# A helical minibinder on bacterial tRNA-specific adenosine deaminase

The starting design is a helical minibinder of 83 residues that lies across strands and loops of bacterial tRNA-specific adenosine deaminase. Every structure and outcome described here comes from computational prediction, and none has been measured.

Target sequence: MTSRRQPRFMDRALEQARAAAAAGEVPVGAVVVEAATGRILAEARNRTEELNDPSAHAELLAIRAAAALMESPRLPDCDLYVTLEPCPMCAGAIAFARLRRVYYGAGDPKGGAVDHGVRLFDQPTCHHRPEVYGGIGETESAVLLRDFFQARR

Starting binder: QRDFAGLSPERAEALRRLHEAAMELATPEQRERFRRLRERRPLRVALFQLVGKLSDEQFEALLRRHPELAGVAEEARDTYYGQ

Here is the predicted structure of the unmutated complex.
């Protein structure tokens, strides 16, 4: 019996990350998915340099687009796939959006806020905790980040 | 944090058995990664990473030894499989 294949939404996030690298942006990509249907609600990449916006992270842009599409600031039945561990700002956005799950790729010991740093979802003032799965395609995410920064020494 | 909150008795038992089975097959390094993750995550989440990242040989052995766990084991594998 062959295993049933699931769509690999992290591959879509990685496509966005590669597009960010090609545009001279830190290579982070994100996808928001409606869990029950597998419908992709939004895809985004890092655009901080393009937009002169320090908050234009892939996660934040994807969450905002998905919320606009759904006409709701809350996305409790949606999952986020992002190629890098969310920073404190994006972890906050995830919590306010009430996302069901976060799947992230590479960990970020220096800037991450989920399994490193402040560990935002564990804080008493954070009123929503998504289920978190790290390490999804982490090798591919980490290689992309390493290659990006090495090319720009 | 409650490891089995909101789970049926049957699903909770399946996760408990999966935990035992996976630990039998895990390398010392895999066990240590699991213990570190358990410090901050419920059993289900840490277990899914452990099982999802087993080698193909380990996963096949898991299913061979514990065919009754195939459903929950494949759920964990699907979360990480294809990486």
């Amino acid at each position: 019996m062959t295993s049933r294949r699931q769509p690999r939404f992290m591959d879509r996030a990685l496509e966005q990350a590669r597009a960010a690298a090609a545009a001279g942006e830190v290579p982070v990509g994100a996808v928001v998915v409606e869990a029950a249907t597998g419908r992709i609600l939004a895809e985004a990449r890092n655009r901080t340099e393009e937009l002169n916006d320090p908050s234009a992270h892939a996660e934040l842009l994807a969450i905002r687009a998905a919320a606009a599409l759904m006409e709701s600031p809350r996305l409790p039945d949606c999952d986020l796939y992002v190629t890098l561990e969310p920073c404190p700002m994006c972890a906050g956005a995830i919590a306010f959006a009430r996302l069901r799950r976060v799947y992230y790729g590479a960990g970020d010991p220096k800037g991450g806020a989920v399994d490193h740093g402040v560990r935002l979802f564990d804080q008493p003032t954070c009123h929503h905790r998504p289920e978190v799965y790290g390490g999804i395609g982490e090798t591919e995410s980490a290689v992309l980040l390493r290659d990006f920064f090495q090319a720009r020494r | 944090q409650r490891d089995f909150a909101g789970l049926s008795p049957e699903r909770a038992e399946a996760l408990r058995r999966l935990h035992e089975a996976a630990m039998e097959l895990a390398t010392p390094e895999q066990r240590e990664r699991f213990r570190r993750l358990r410090e901050r995550r419920p059993l289900r989440v840490a277990l899914f990473q452990l099982v999802g990242k087993l080698s193909d040989e380990q996963f096949e052995a898991l299913l061979r030894r514990h065919p009754e766990l195939a459903g929950v084991a494949e759920e964990a594998r699907d979360t990480y499989y294809g990486q």

Binder V45 and F48 from helix 3, with T79 and Y80 from helix 5, gather around target Y133, and Y80 also hydrogen-bonds to the backbone of target G134. Around this patch, binder R41, R44 and K53 form salt bridges with target D115, E131 and E138, respectively. Binder R40 rests against target R119, a like charge.

## The patch around target Y133

Round 1 replaces T with R at position 79, and the modelled interaction gets much stronger. The threonine rests on target Y103 and Y133. The arginine keeps Y133, hydrogen-bonds to Y103 through its backbone and forms a salt bridge with target E131, although it lies against positively charged target R101.

The pose also shifts: binder R33 now pairs with target E138, and binder R41 and Y80 hydrogen-bond to the backbones of target V132 and I136. The gain may owe as much to this reseating as to the arginine itself. This design becomes the running best.

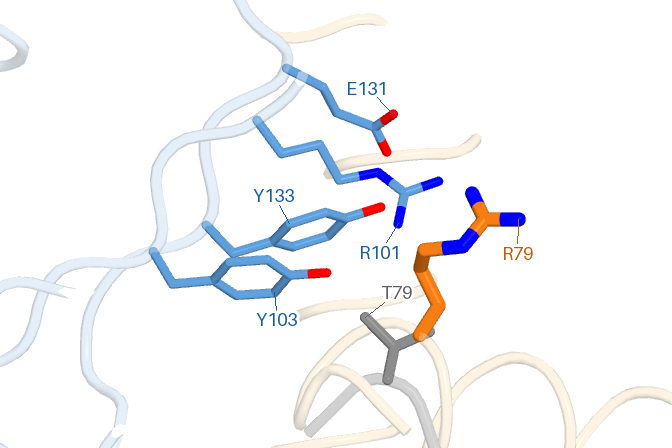
T to R at position 79, with the old binder laid onto the new pose, the old side chain gray, the new one orange, and target R101, Y103, E131 and Y133 blue. Only one of the repeated predictions is pictured each time, with dashes for its possible hydrogen bonds; the text goes by what most predictions agree on, which may be fewer bonds.

Round 2 combines V to L at position 45 with K to N at position 53, and predicted binding is reduced. Leucine keeps the valine's contact with target E131 but loses Y133. Asparagine gives up the lysine's bonds to target E138 and the G135 backbone, and binder Y80 loses its bond to target I136. Either replacement could be responsible, and neither is kept.

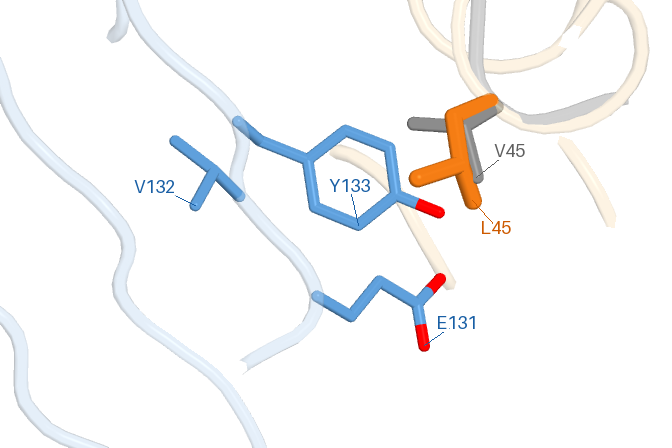
V to L at position 45, beside target E131, V132 and Y133.

In round 3, K to E at position 53 and Y to F at position 80 weaken the modelled interaction. The glutamate leaves target G135 and E138 for R4. Phenylalanine still lies on target Y133 and I136, but the hydrogen bonds to the G134 and I136 backbones go, presumably with the hydroxyl. Binder Y81 also comes off target I136.

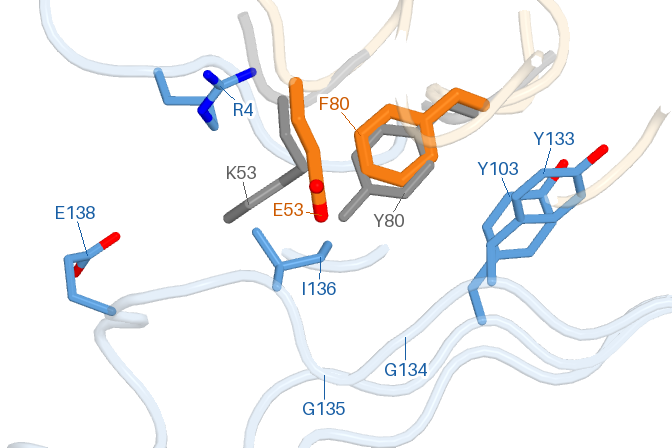
Y to F at position 80 and K to E at position 53, with target R4, Y133, G134, I136 and E138.

Round 4 tries G to W at position 52 and Y to L at position 80, and predicted binding is greatly reduced. Tryptophan reaches target I136, where glycine has no lasting contact. Leucine touches target Y103, Y133 and I136 but cannot supply the tyrosine's hydrogen bonds, while binder Y81 and Q83 lose target I136 and Q6. Hydrophobic contact alone seems a poor substitute here.

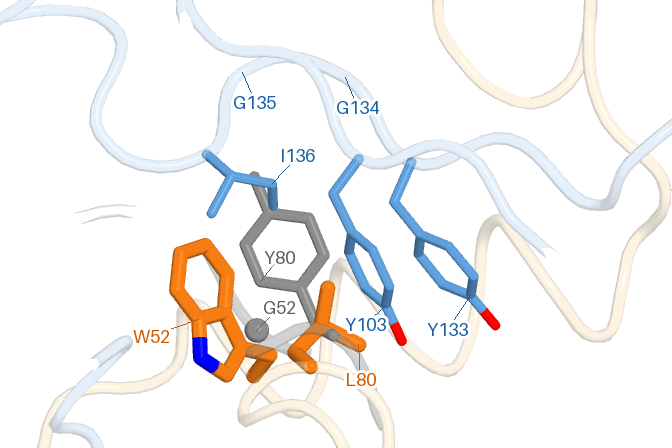
Y to L at position 80 and G to W at position 52, with target Y103, Y133, G134 and I136.

Round 5 brings R to G at position 33, R to A at position 79 and Y to P at position 80. The modelled interaction gets much weaker, and the binder cannot be placed reliably. The old side chains engage target E138, E131 and the Y133 patch, and proline may also distort helix 5.

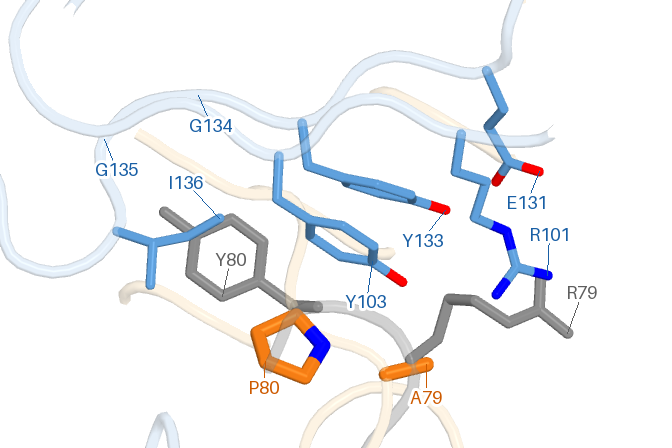
Y to P at position 80 and R to A at position 79, overlaid on the earlier pose near target Y103, E131, Y133 and I136.

## The target's N-terminal segment

In round 6, Q to W at position 83 sharply reduces predicted binding. The binder's terminal glutamine hydrogen-bonds to the backbone of target Q6. Tryptophan keeps that bond and spreads over target R5 through R8, so the contacts do not explain the loss.

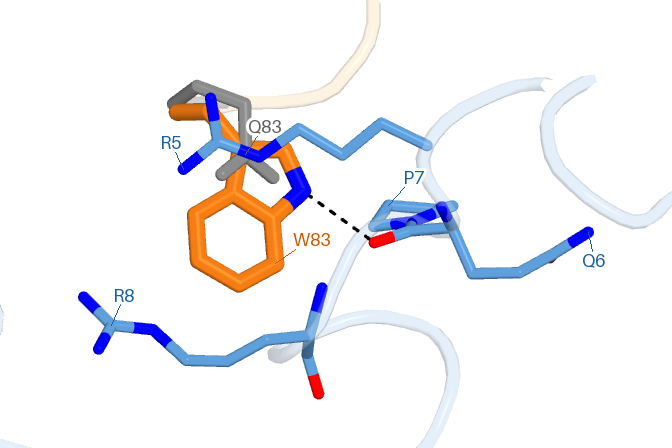
Q to W at position 83, alongside target R5, Q6, P7 and R8.

Round 7 makes R to Y at position 77, Y to R at position 81 and G to R at position 82, giving a far weaker modelled interaction. In the running best, binder Y81 lies on target P7 and I136, while R77 and G82 only graze the target. The variant has no trustworthy pose, but new arginines plausibly suit the target's arginine-rich N terminus poorly.

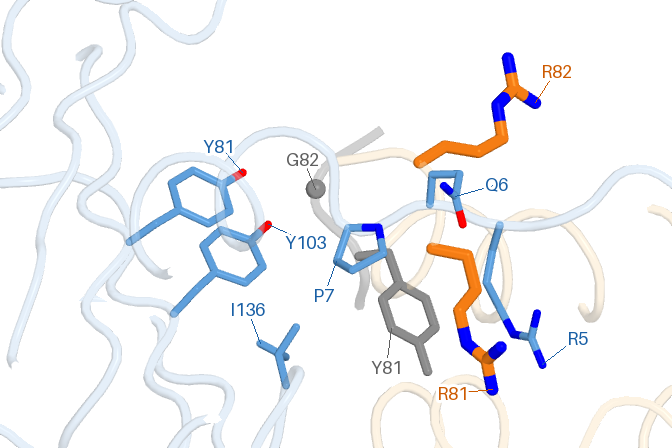
Y to R at position 81 and G to R at position 82, overlaid on the earlier pose near target R5, P7, Y103 and I136.

## The charged rim and the adjoining strand

Predicted binding is reduced in round 8, with R to E at position 40 and R to W at position 77. Binder R40, in helix 2, pairs with target D115 and hydrogen-bonds through its backbone to target R129. Glutamate trades these for a salt bridge with target R119, while tryptophan settles on target R4 and R5. Reversing the charge may just move the repulsion from R119 to D115.

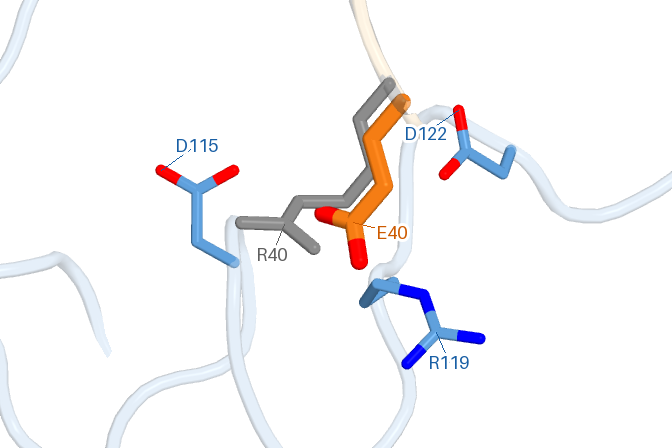
R to E at position 40, near target D115, R119 and D122.

Round 9 takes R to K at position 33, R to Y at position 41 and V to A at position 45, and predicted binding falls steeply. No dependable pose emerges. Binder loop residue R41 normally holds target D115 and the V132 backbone, R33 pairs with target E138, and V45 covers target E131 and Y133. Disturbing them together probably removes too much support.

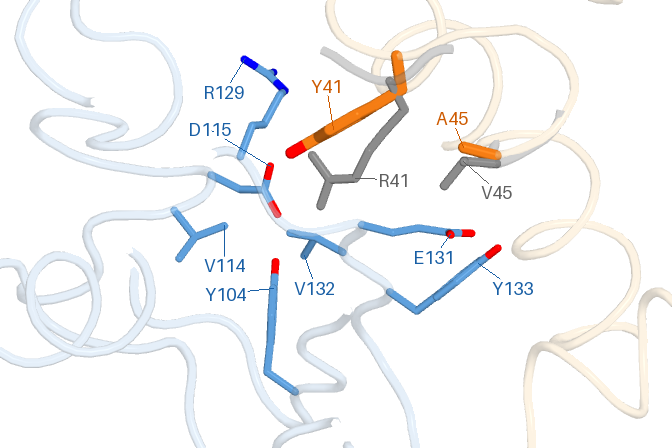
R to Y at position 41 and V to A at position 45, overlaid on the earlier pose near target D115, E131, V132 and Y133.

With Q to Y at position 49 and Y to F at position 81, round 10 makes the modelled interaction much weaker. Binder Q49 hydrogen-bonds to the backbone of target G134, and binder Y81 rests on target P7 and I136. A bulky ring may not fit in the glutamine's place, but the pose is too uncertain to tell.

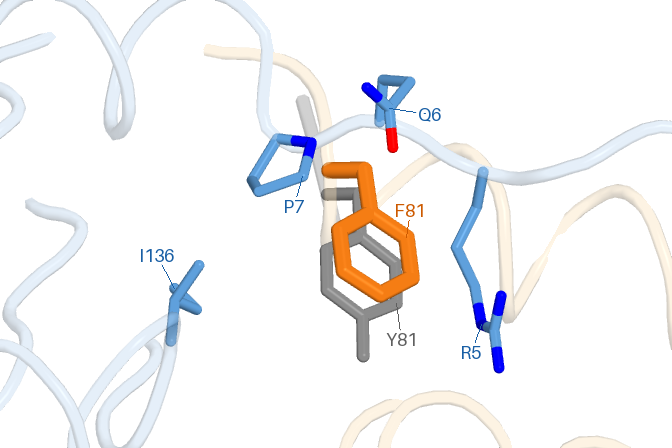
Y to F at position 81, overlaid on the earlier pose near target R5, Q6, P7 and I136.

Round 11 combines R to D at position 40, G to Y at position 52 and R to I at position 79. Predicted binding is greatly reduced, again without a settled pose. The arginines that pair with target D115 and E131 are gone and a ring replaces a glycine in helix 3, but these effects cannot be separated.

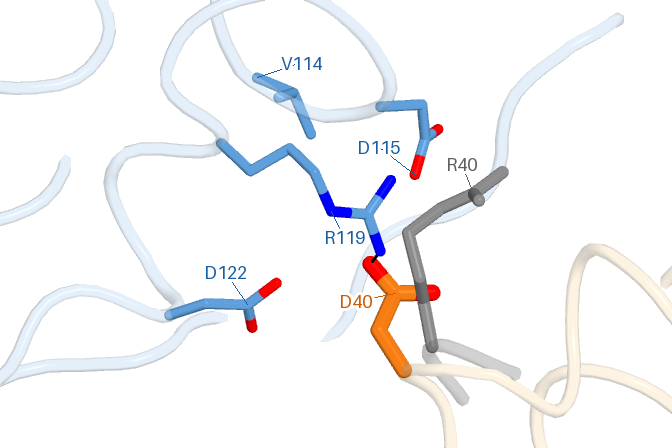
R to D at position 40, near target V114, D115, R119 and D122.

In round 12, R to K at position 33, R to Q at position 40 and E to D at position 60 weaken the modelled interaction. Lysine fails to hold target E138, and aspartate loses the glutamate's touch on target T2. Both keep their charge but are shorter, which suggests that reach matters. Glutamine exchanges the salt bridge with target D115 for a hydrogen bond to its backbone.

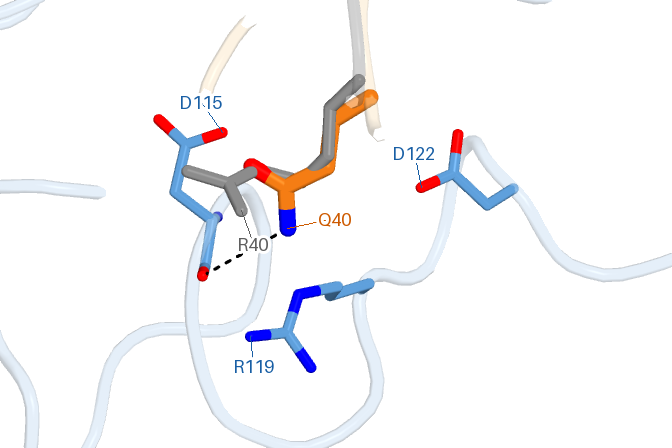
R to Q at position 40, near target D115, R119 and D122.

## Binder helices 3 and 5

Round 13 tests Y in place of R at position 77 alone, and predicted binding is essentially unchanged. Arginine merely brushes target S3 and R5, whereas tyrosine lies on target R4 and hydrogen-bonds to the R4 and R5 backbones. As in round 6, added contact with this segment brings no benefit. The design from round 1 remains the running best.

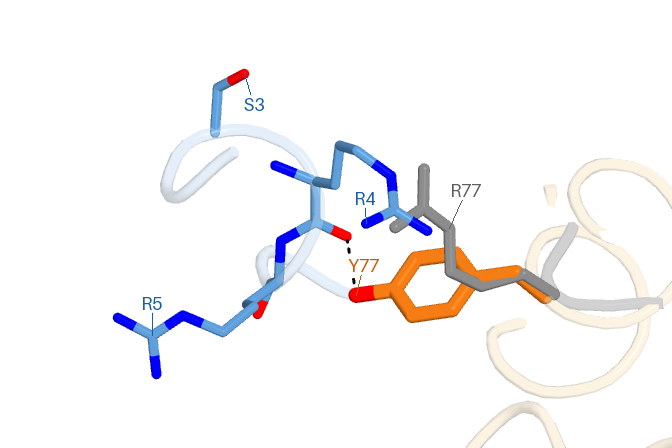
R to Y at position 77, beside target S3, R4 and R5.

Round 14 makes R to F at position 41, V to M at position 45 and R to Q at position 79, and the modelled interaction gets far weaker. All the old residues touch the target strand from E131 to Y133. With no reliable pose, a lost grip on that strand is only an inference.

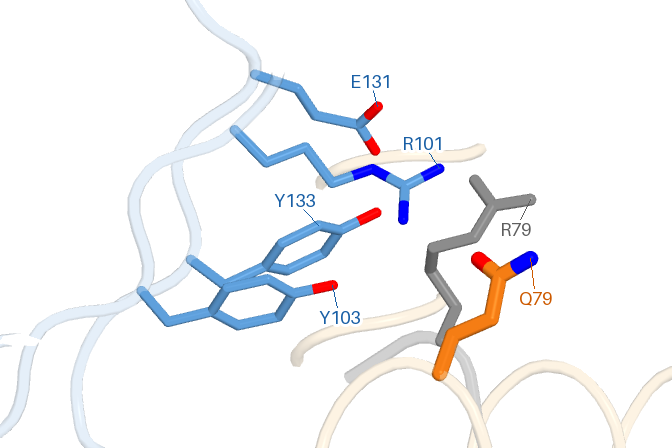
R to Q at position 79, overlaid on the earlier pose near target R101, Y103, E131 and Y133.

Round 15 brings K to Q at position 53, L to F at position 54 and R to T at position 79, and predicted binding is improved. Glutamine only skims target G134, G135 and E138, giving up the lysine's bonds, and loop position 54 has no lasting target contact before or after. The restored threonine keeps target Y133 and the backbone hydrogen bond to target Y103, but leaves target E131 and R101.

Relief of repulsion from R101 could help, although binder R44 now sits near it, so the contacts give no clear explanation. The salt bridges at positions 53 and 79 appear dispensable in this combination. All three replacements enter the running best.

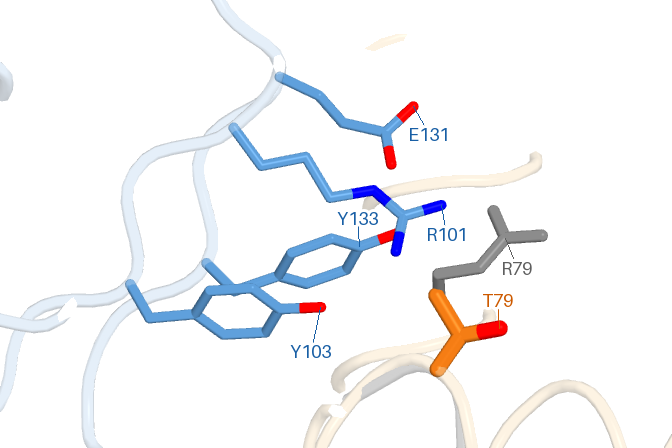
R to T at position 79, with target R101, Y103, E131 and Y133.

In round 16, Y to E at both positions 80 and 81 greatly reduces predicted binding and leaves the pose undetermined. Binder Y80 covers target Y133 and I136 and bonds to the G134 backbone, while binder Y81 now rests on target R5 and P7. Glutamates probably cannot stand in for these rings, even with target arginines nearby.

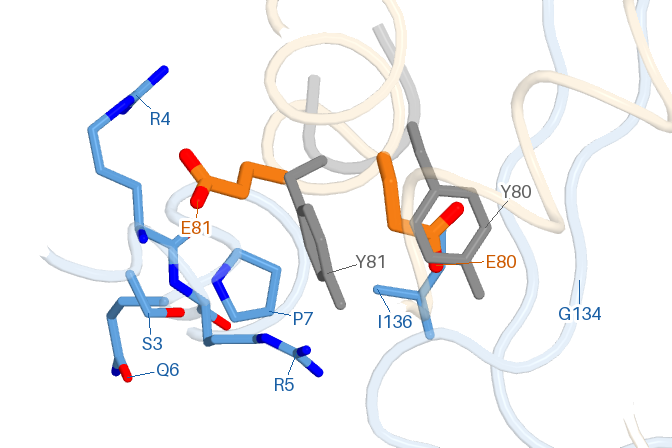
Y to E at positions 80 and 81, overlaid on the earlier pose near target R5, P7, G134 and I136.

Round 17 isolates V to L at position 45, and the modelled interaction gets much weaker. Valine touches both target E131 and Y133, whereas leucine keeps only Y133. In round 2 it keeps only E131, so the compact, branched valine seems to fit this strand in a way the longer side chain cannot.

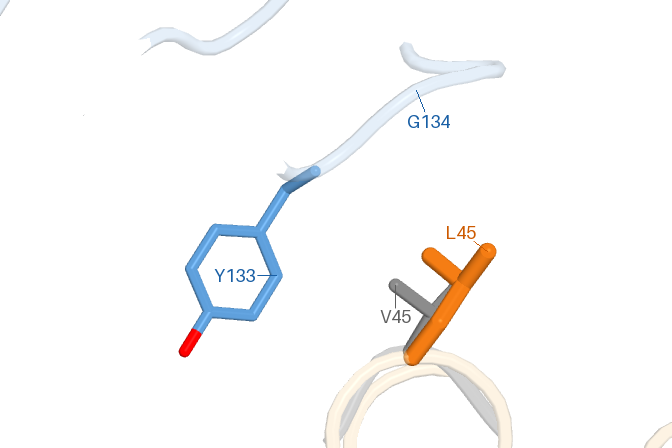
V to L at position 45, with the old binder laid onto the new pose, beside target Y133 and G134.

## The target loop at D115 and R119

Round 18 pairs R to L at position 40 with E to D at position 74, and the modelled interaction gets stronger. The arginine here forms salt bridges with target D115 and D122 but presses against positive target R119. Leucine lies on D115 and R119 with no charge to offend either, and it offers more nonpolar surface than the E, D and Q tried earlier. That is a plausible explanation, since position 74 has no steady target contact either way, but the replacements are not tested apart. Both are kept.

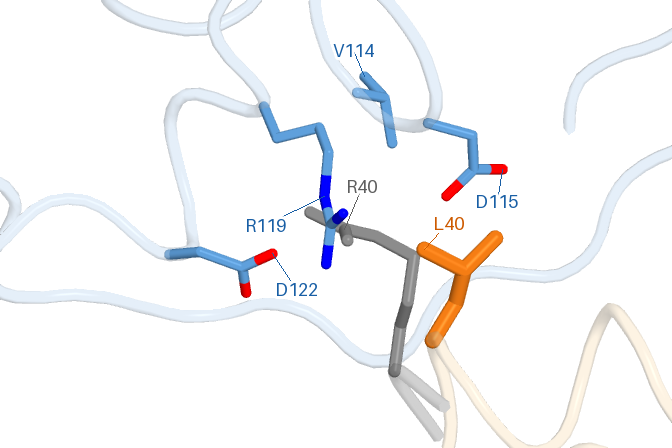
R to L at position 40, near target V114, D115, R119 and D122.

## The interface as a whole

The design from round 18 is the overall best, with predicted binding much improved over the start. It differs by L40, Q53, F54 and D74, while position 79 is threonine again.

Final binder: QRDFAGLSPERAEALRRLHEAAMELATPEQRERFRRLRELRPLRVALFQLVGQFSDEQFEALLRRHPELAGVADEARDTYYGQ

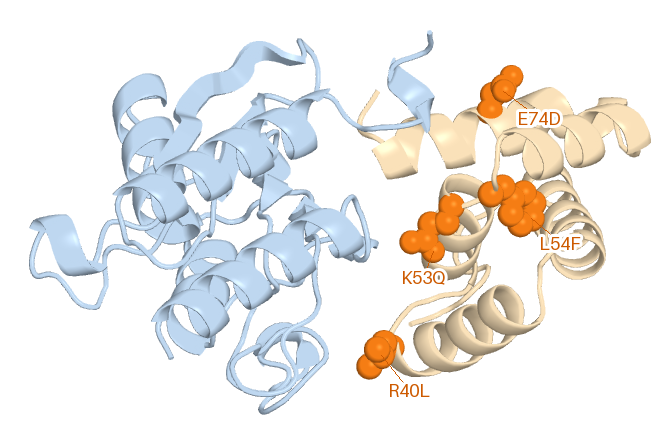
The whole final complex, with the target pale blue, the binder pale orange and the side chains that differ from the start as orange spheres.

The predictions favor a binder that surrounds target Y133 with a compact valine at position 45, an aromatic ring at 48 and a tyrosine at 80. Binder Y80 and Q49 hydrogen-bond to the backbone of target G134, and binder Y81 covers target R5 and P7. Position 79 accommodates threonine or arginine, each touching target Y133 and bonding through its backbone to target Y103.

At the rim, they favor binder arginines at 33, 41 and 44, facing target E138, D115 and E131, and a nonpolar residue at 40, where the target's charges are mixed. Much of this rests on combined replacements, and binder R44 and F48 are never varied. The clearest things to avoid are leucine at 45 and tryptophan at 83. The predictions also argue against replacing the tyrosines at 80 and 81, putting an acid at 40, or adding aromatic bulk just to cover more of the target's N terminus.